# Designing a minibinder against a bacterial CHY-type domain

An aspartate on one helix of the target, a bacterial CHY-type domain-containing protein, offers its negative charge beside a phenylalanine ring. An 85-residue minibinder meets this site with its β-strands. Every structure and binding verdict here comes from computation, not experiment.

Target: MEKVYGFLVDNQGRCQHYHTDLDIIANRCQICNKLYSCFKCHDENELHSFEGFDFNSNKLSVMCCVCGQEFSYKIYSELTNCPSCKSAFNPRCKLHKNIYTKATN

Starting binder: DKELKKAKKVFLKYLKMLGLSKYPYKVYVREYEEDGKLIKVYSFAILEGGKPFAKISLDENAELARIVYLDKKKDKLIPIKFKDV

A model of the two together, with the target as the first chain:
Amino acid sequence: MEKVYGFLVDNQGRCQHYHTDLDIIANRCQICNKLYSCFKCHDENELHSFEGFDFNSNKLSVMCCVCGQEFSYKIYSELTNCPSCKSAFNPRCKLHKNIYTKATN
Amino acid sequence: DKELKKAKKVFLKYLKMLGLSKYPYKVYVREYEEDGKLIKVYSFAILEGGKPFAKISLDENAELARIVYLDKKKDKLIPIKFKDV
Repeated sequence: MEKVYGFLVDNQGRCQHYHTDLDIIANRCQICNKLYSCFKCHDENELHSFEGFDFNSNKLSVMCCVCGQEFSYKIYSELTNCPSCKSAFNPRCKLHKNIYTKATN
Repeated sequence: DKELKKAKKVFLKYLKMLGLSKYPYKVYVREYEEDGKLIKVYSFAILEGGKPFAKISLDENAELARIVYLDKKKDKLIPIKFKDV
């Protein structure tokens, strides 16, 4: 499973900022190419600000931290559960789409 | 901007405590929605020769969240969190 960065409180991607049972997603920053548990962890630990990939990019920019399955953000945006391990995602994380992706059209 | 003024006061306090008051800095803001509220968080990159070498990040209450430094010898960022400072 690819390494997840951040101020983690467990091994499933929960961090000091977001740690409900459903907070199991990590997002990749385009600048440093690291998976972070959240944009706050990234911005507090890096000298640059989090920058996502284009929403329509095929880059694997989201990971389920329960099983390590990776997706493009577009595919992730269509899911309520990990298709591999069936773990439910936090729907509130999708409210931050404008942080975790670059807006296009 | 009241929120920026509050954040800047906190930042300048830590800048002085670290002995870094001579360095220029650049402010960054992140806005996001959480629980139906618009939240602003501020961070301050401390510059040498136009390049950041440290950053002081504040939380949504404009209190210290993190300080990170670039360790030039290790080419590595060193995060430090001051609780109850």

## Design 1

Q: What follows from R to H at binder position 30 and K to Y at position 55?

A: The pair is predicted to be strongly deleterious, leaving no reliable binding mode. Binder R30 forms a salt bridge with target D43, while binder K55 hydrogen-bonds to the backbone of target D43, E46 and H48. Losing both long, positive side chains plausibly unanchors the binder.

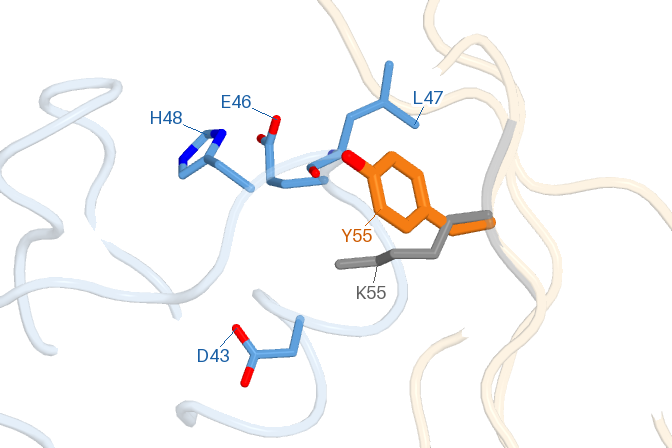
K to Y at position 55, overlaid on the earlier pose near target D43, E46, L47 and H48, with the old side chain gray, the new orange and the target's residues blue. In every panel, a dashed line is a polar contact in that particular model; the discussion ignores those that don't recur across predictions.

## Design 2

Q: What about K to E at position 5, in the first helix, and R to K at position 30, on strand 1?

A: This design comes out ahead in the prediction and becomes the best design so far. K30 keeps the salt bridge to target D43 and the contacts with F39, F50 and I99, adding a hydrogen bond to S49. Position 5 makes no lasting target contact, so lysine is the likelier contributor, though it is not tested alone.

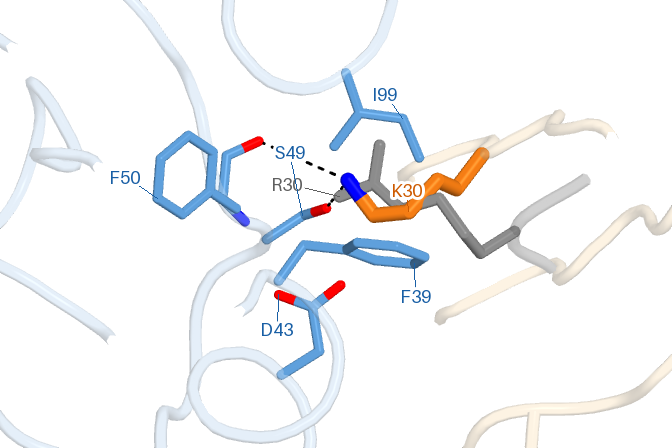
R to K at position 30, with target F39, D43, S49, F50 and I99.

## Design 3

Q: How do E to F at position 31 and K to N at position 81 fare?

A: They underperform badly in silico, and the docking becomes uncertain. Binder E31 bonds to target N98 through backbone, which phenylalanine could also do. Asparagine, however, cannot replace binder K81's salt bridge to target E44.

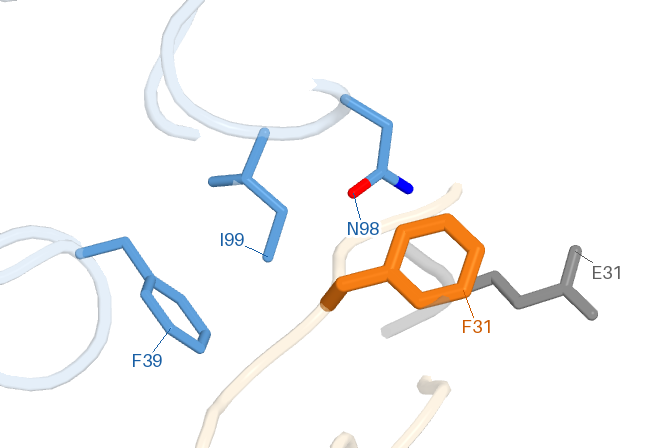
E to F at position 31, overlaid on the earlier pose near target F39, N98 and I99.

## Design 4

Q: What comes of L to Y at position 77 and V to E at position 85?

A: The predicted effect is strongly negative, with no dependable placement. Binder L77 rests against target E46 and L47, where tyrosine may be too bulky. Binder V85 only grazes target K40.

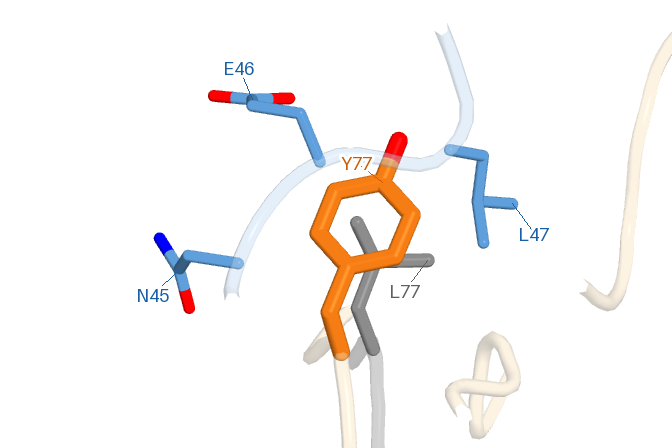
L to Y at position 77, with target N45, E46 and L47.

## Design 5

Q: What do E to L at position 33 and V to H at position 68 do?

A: They are predicted to destabilize the complex greatly, leaving its geometry unresolved. Binder E33 bonds to target H96 through backbone, so its side chain's role is unclear. Binder V68 touches target L47, a nonpolar partner that may suit histidine poorly.

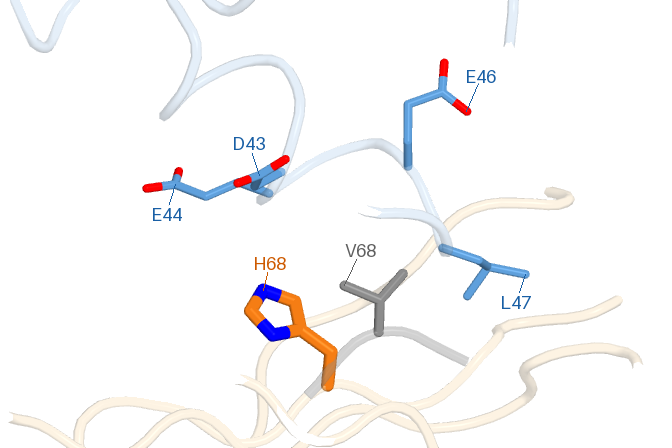
V to H at position 68, with target D43, E44, E46 and L47.

## Design 6

Q: How does Y to I at position 32 do alongside V to E at position 85?

A: The design falls far behind in the prediction and has no convincing fit. Binder Y32 lies against target F39, K40 and I99, a surface that shorter isoleucine may not span. The substitution at 85, shared with design 4, could also contribute.

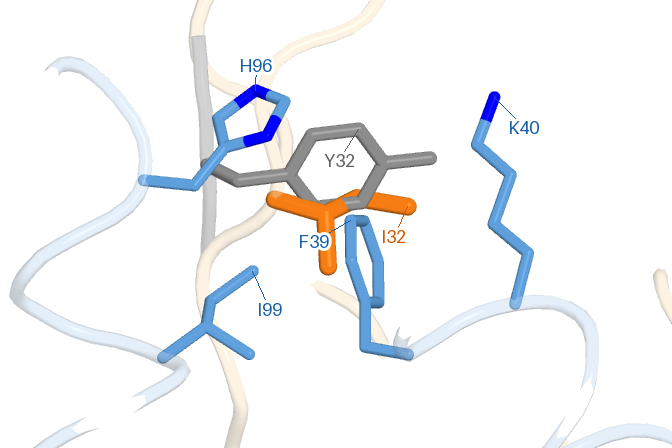
Y to I at position 32, overlaid on the earlier pose near target F39, K40, H96 and I99.

## Design 7

Q: What follows from E to S at position 33, E to P at position 34 and L to M at position 77?

A: The trio is predicted to be highly deleterious, with no settled orientation. Proline removes binder E34's hydrogen bond to target Y18 and salt bridge to K40, and may distort strand 1. Methionine's effect beside target L47 cannot be separated out.

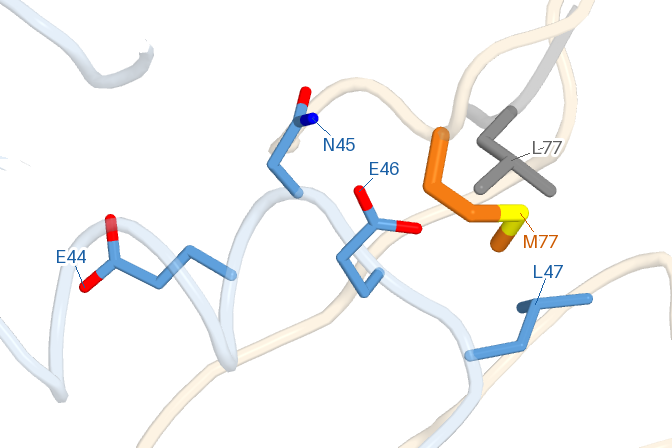
L to M at position 77, with target E44, N45, E46 and L47.

## Design 8

Q: What about E to D at position 34 and A to L at position 54?

A: The pair is predicted to be roughly neutral and is not carried forward. The shorter D34 loses nonpolar contact with target Y18 but keeps the hydrogen bond to it and the salt bridge to K40, suggesting that the carboxylate matters most. Position 54 only brushes target L47 either way.

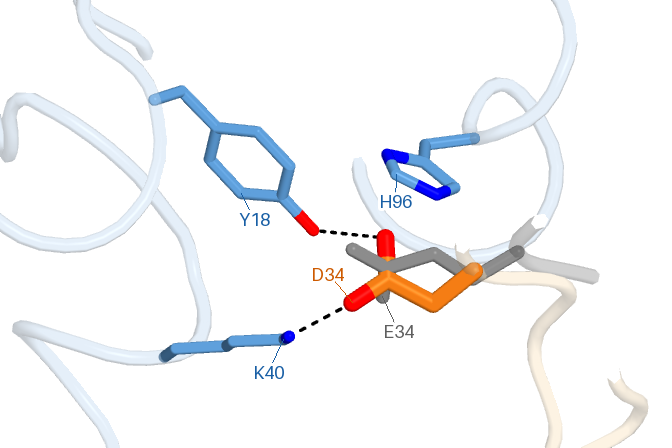
E to D at position 34, with target Y18, K40 and H96.

## Design 9

Q: How do E to W at position 31 and Y to Q at position 32 fare?

A: They underperform severely in silico, and no trustworthy complex emerges. Glutamine removes the ring that covers target F39, K40 and I99, echoing design 6. The bulky tryptophan next door may share the blame.

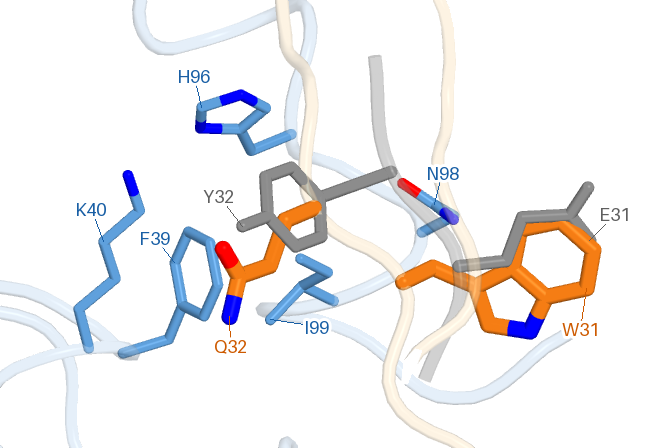
Y to Q at position 32 and E to W at position 31, overlaid on the earlier pose near target F39, K40, H96, N98 and I99.

## Design 10

Q: What comes of R to Y at position 66, on strand 4, and L to N at position 77, on strand 5?

A: Together they are predicted to stabilize the complex, giving the new best design so far. Y66 lies across target D43 and E44, where arginine touches only E44. N77 gives up contact with target E46 but stays against L47, and its amide hydrogen-bonds to the N45 backbone, which leucine's side chain cannot do. Either substitution could drive the gain.

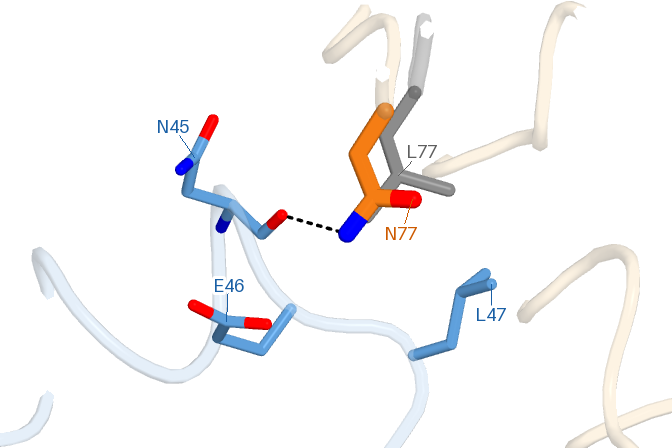
L to N at position 77, with target N45, E46 and L47.

## Design 11

Q: What do K to R at position 55, V to S at position 68 and N to D at position 77 do?

A: Their predicted effect is sharply negative, and the binder's placement is doubtful. Arginine may not fit the target backbone oxygens that lysine reaches. Serine offers target L47 less nonpolar surface, and aspartate brings negative charge near target E46.

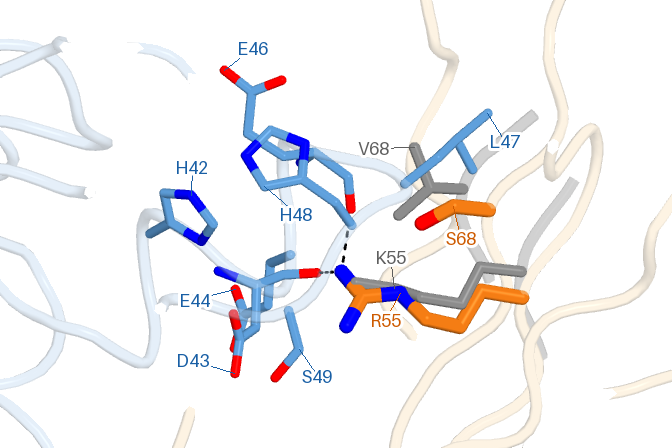
K to R at position 55 and V to S at position 68, with target D43, E44, E46, L47 and H48.

## Design 12

Q: What about Y to R at position 28 and E to L at position 31?

A: This design lands far behind in the prediction, without a credible binding mode. Binder Y28 leans on target H48 and S49, and flexible arginine may replace its flat ring poorly. Position 31's backbone bond to target N98 says little about leucine's effect.

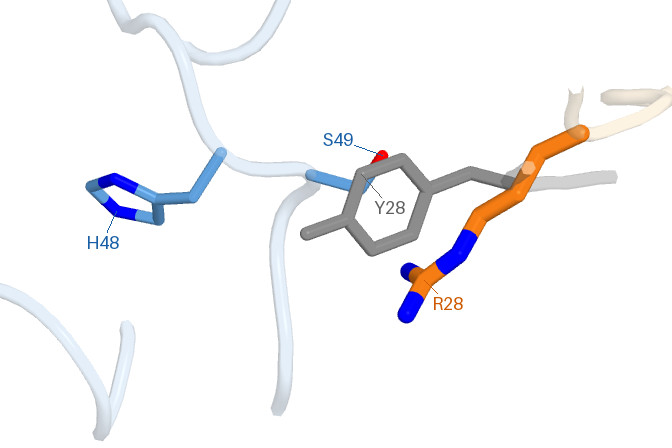
Y to R at position 28, with target H48 and S49.

## Design 13

Q: How do E to I at position 34, F to V at position 53 and N to G at position 77 fare?

A: They are predicted to destabilize the complex severely, leaving the docking ambiguous. Isoleucine cannot make the polar bonds to target Y18 and K40, and glycine lacks the amide that reaches target N45. Binder F53 has little target contact but may support the fold.

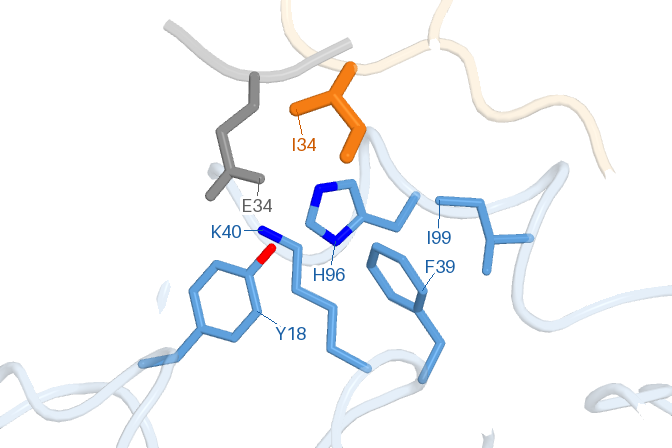
E to I at position 34, with target Y18, F39, K40, H96 and I99.

## Design 14

Q: What follows from K to Q at position 30, V to K at position 68 and P to K at position 79?

A: The set is predicted to be very deleterious, with no reliable arrangement. Glutamine forfeits the salt bridge to target D43. The lysines put charge where binder V68 meets target L47 and binder P79 meets target F7, both hydrophobic contacts.

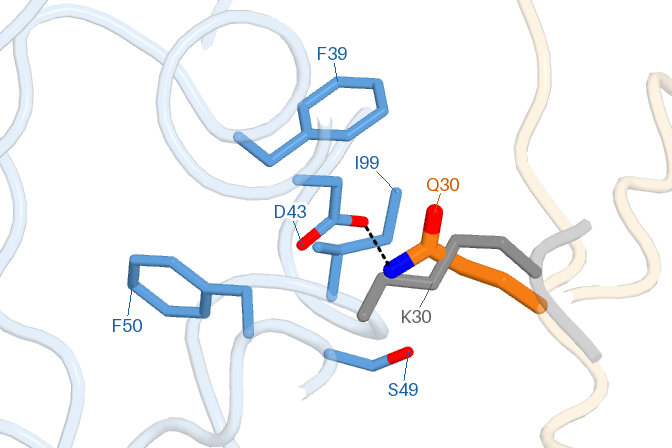
K to Q at position 30, with target F39, D43, S49, F50 and I99.

## Design 15

Q: What comes of E to D at position 34, P to Q at position 79 and K to N at position 81?

A: The design underperforms in silico. D34 keeps its contacts with target Y18 and K40, so the cost probably lies on strand 5. There Q79 trades target F7 for E44, and N81 loses the salt bridge to E44.

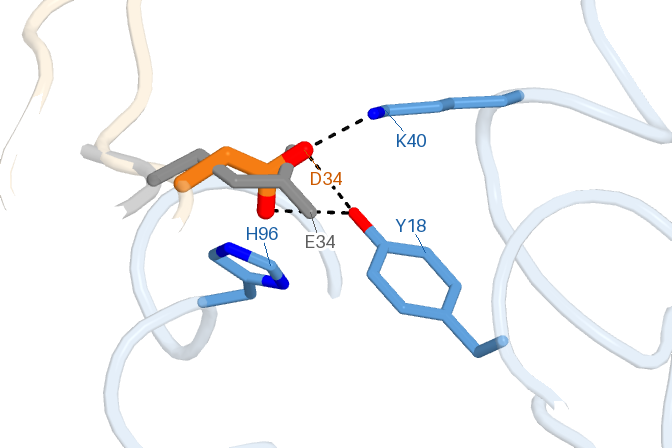
E to D at position 34, with target Y18, K40 and H96.

## Design 16

Q: What do K to S at position 26, K to L at position 30 and A to V at position 45 do?

A: They are predicted to be beneficial, and this becomes the best design so far. L30 sits against target F39 and D43, giving up lysine's polar bonds and its contact with I99. Target D43 instead gains a hydrogen bond from binder Y28 and a salt bridge from binder K55, which may compensate. Binder positions 26 and 45 have little or no target contact, although indirect effects remain possible.

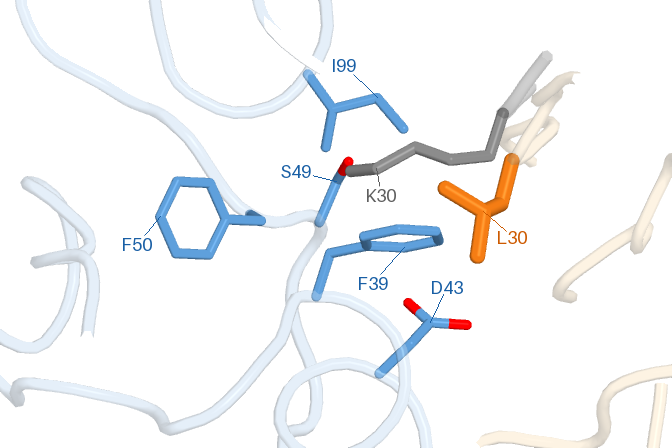
K to L at position 30, with target F39, D43, S49, F50 and I99.

## Design 17

Q: How do L to F at position 30 and A to V at position 54 fare?

A: The pair comes out behind in the prediction. F30 touches target F39 and I99 but leaves D43, and binder Y28 loses target D43 and H48, perhaps displaced by the larger ring. Binder D84 also ends up near target E44, a like charge. Position 54 stays peripheral.

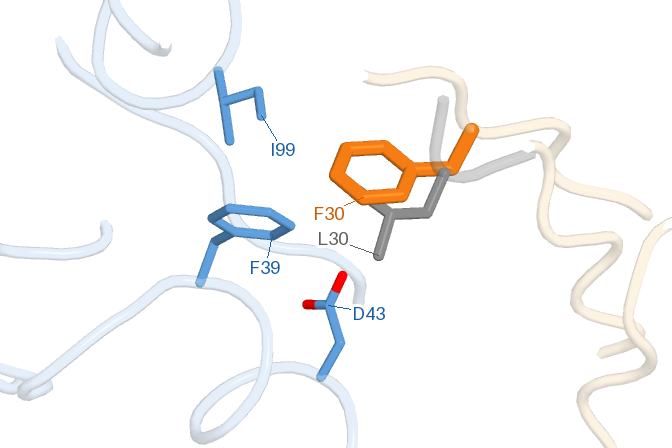
L to F at position 30, with target F39, D43 and I99.

## What the target wants

Design 16 is the best overall, far ahead of the start in the prediction and with a confidently modelled interface. It carries the substitutions of designs 2, 10 and 16.

Final binder: DKELEKAKKVFLKYLKMLGLSKYPYSVYVLEYEEDGKLIKVYSFVILEGGKPFAKISLDENAELAYIVYLDKKKDKNIPIKFKDV

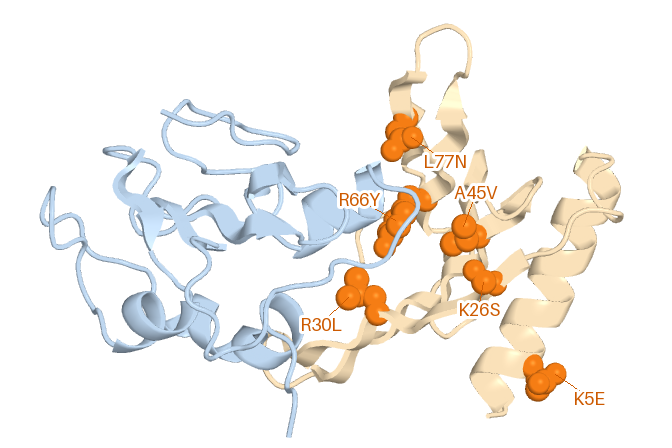
The final complex, with the target pale blue, the binder pale orange and side chains that differ from the start as orange spheres.

The predictions favor surrounding target D43 with binder Y28, K55 and Y66. Position 30 can supply a lysine salt bridge or, in the best design, a leucine against target F39. They also favor an aromatic ring at 32 against target F39 and K40, and a carboxylate at 34 for target Y18 and K40.

Around target L47, the preferred binder residues are compact, nonpolar P52 and V68, plus an amide at 77 that bonds to target N45 and E46. Binder P79 covers target F7, and binder K81 pairs with target E44.

The predictions disfavor rings at 30, bulky or charged residues at 68, and losing Y32, the acid at 34 or the lysines at 55 and 81. Because substitutions always come in groups, each single-position preference remains an inference.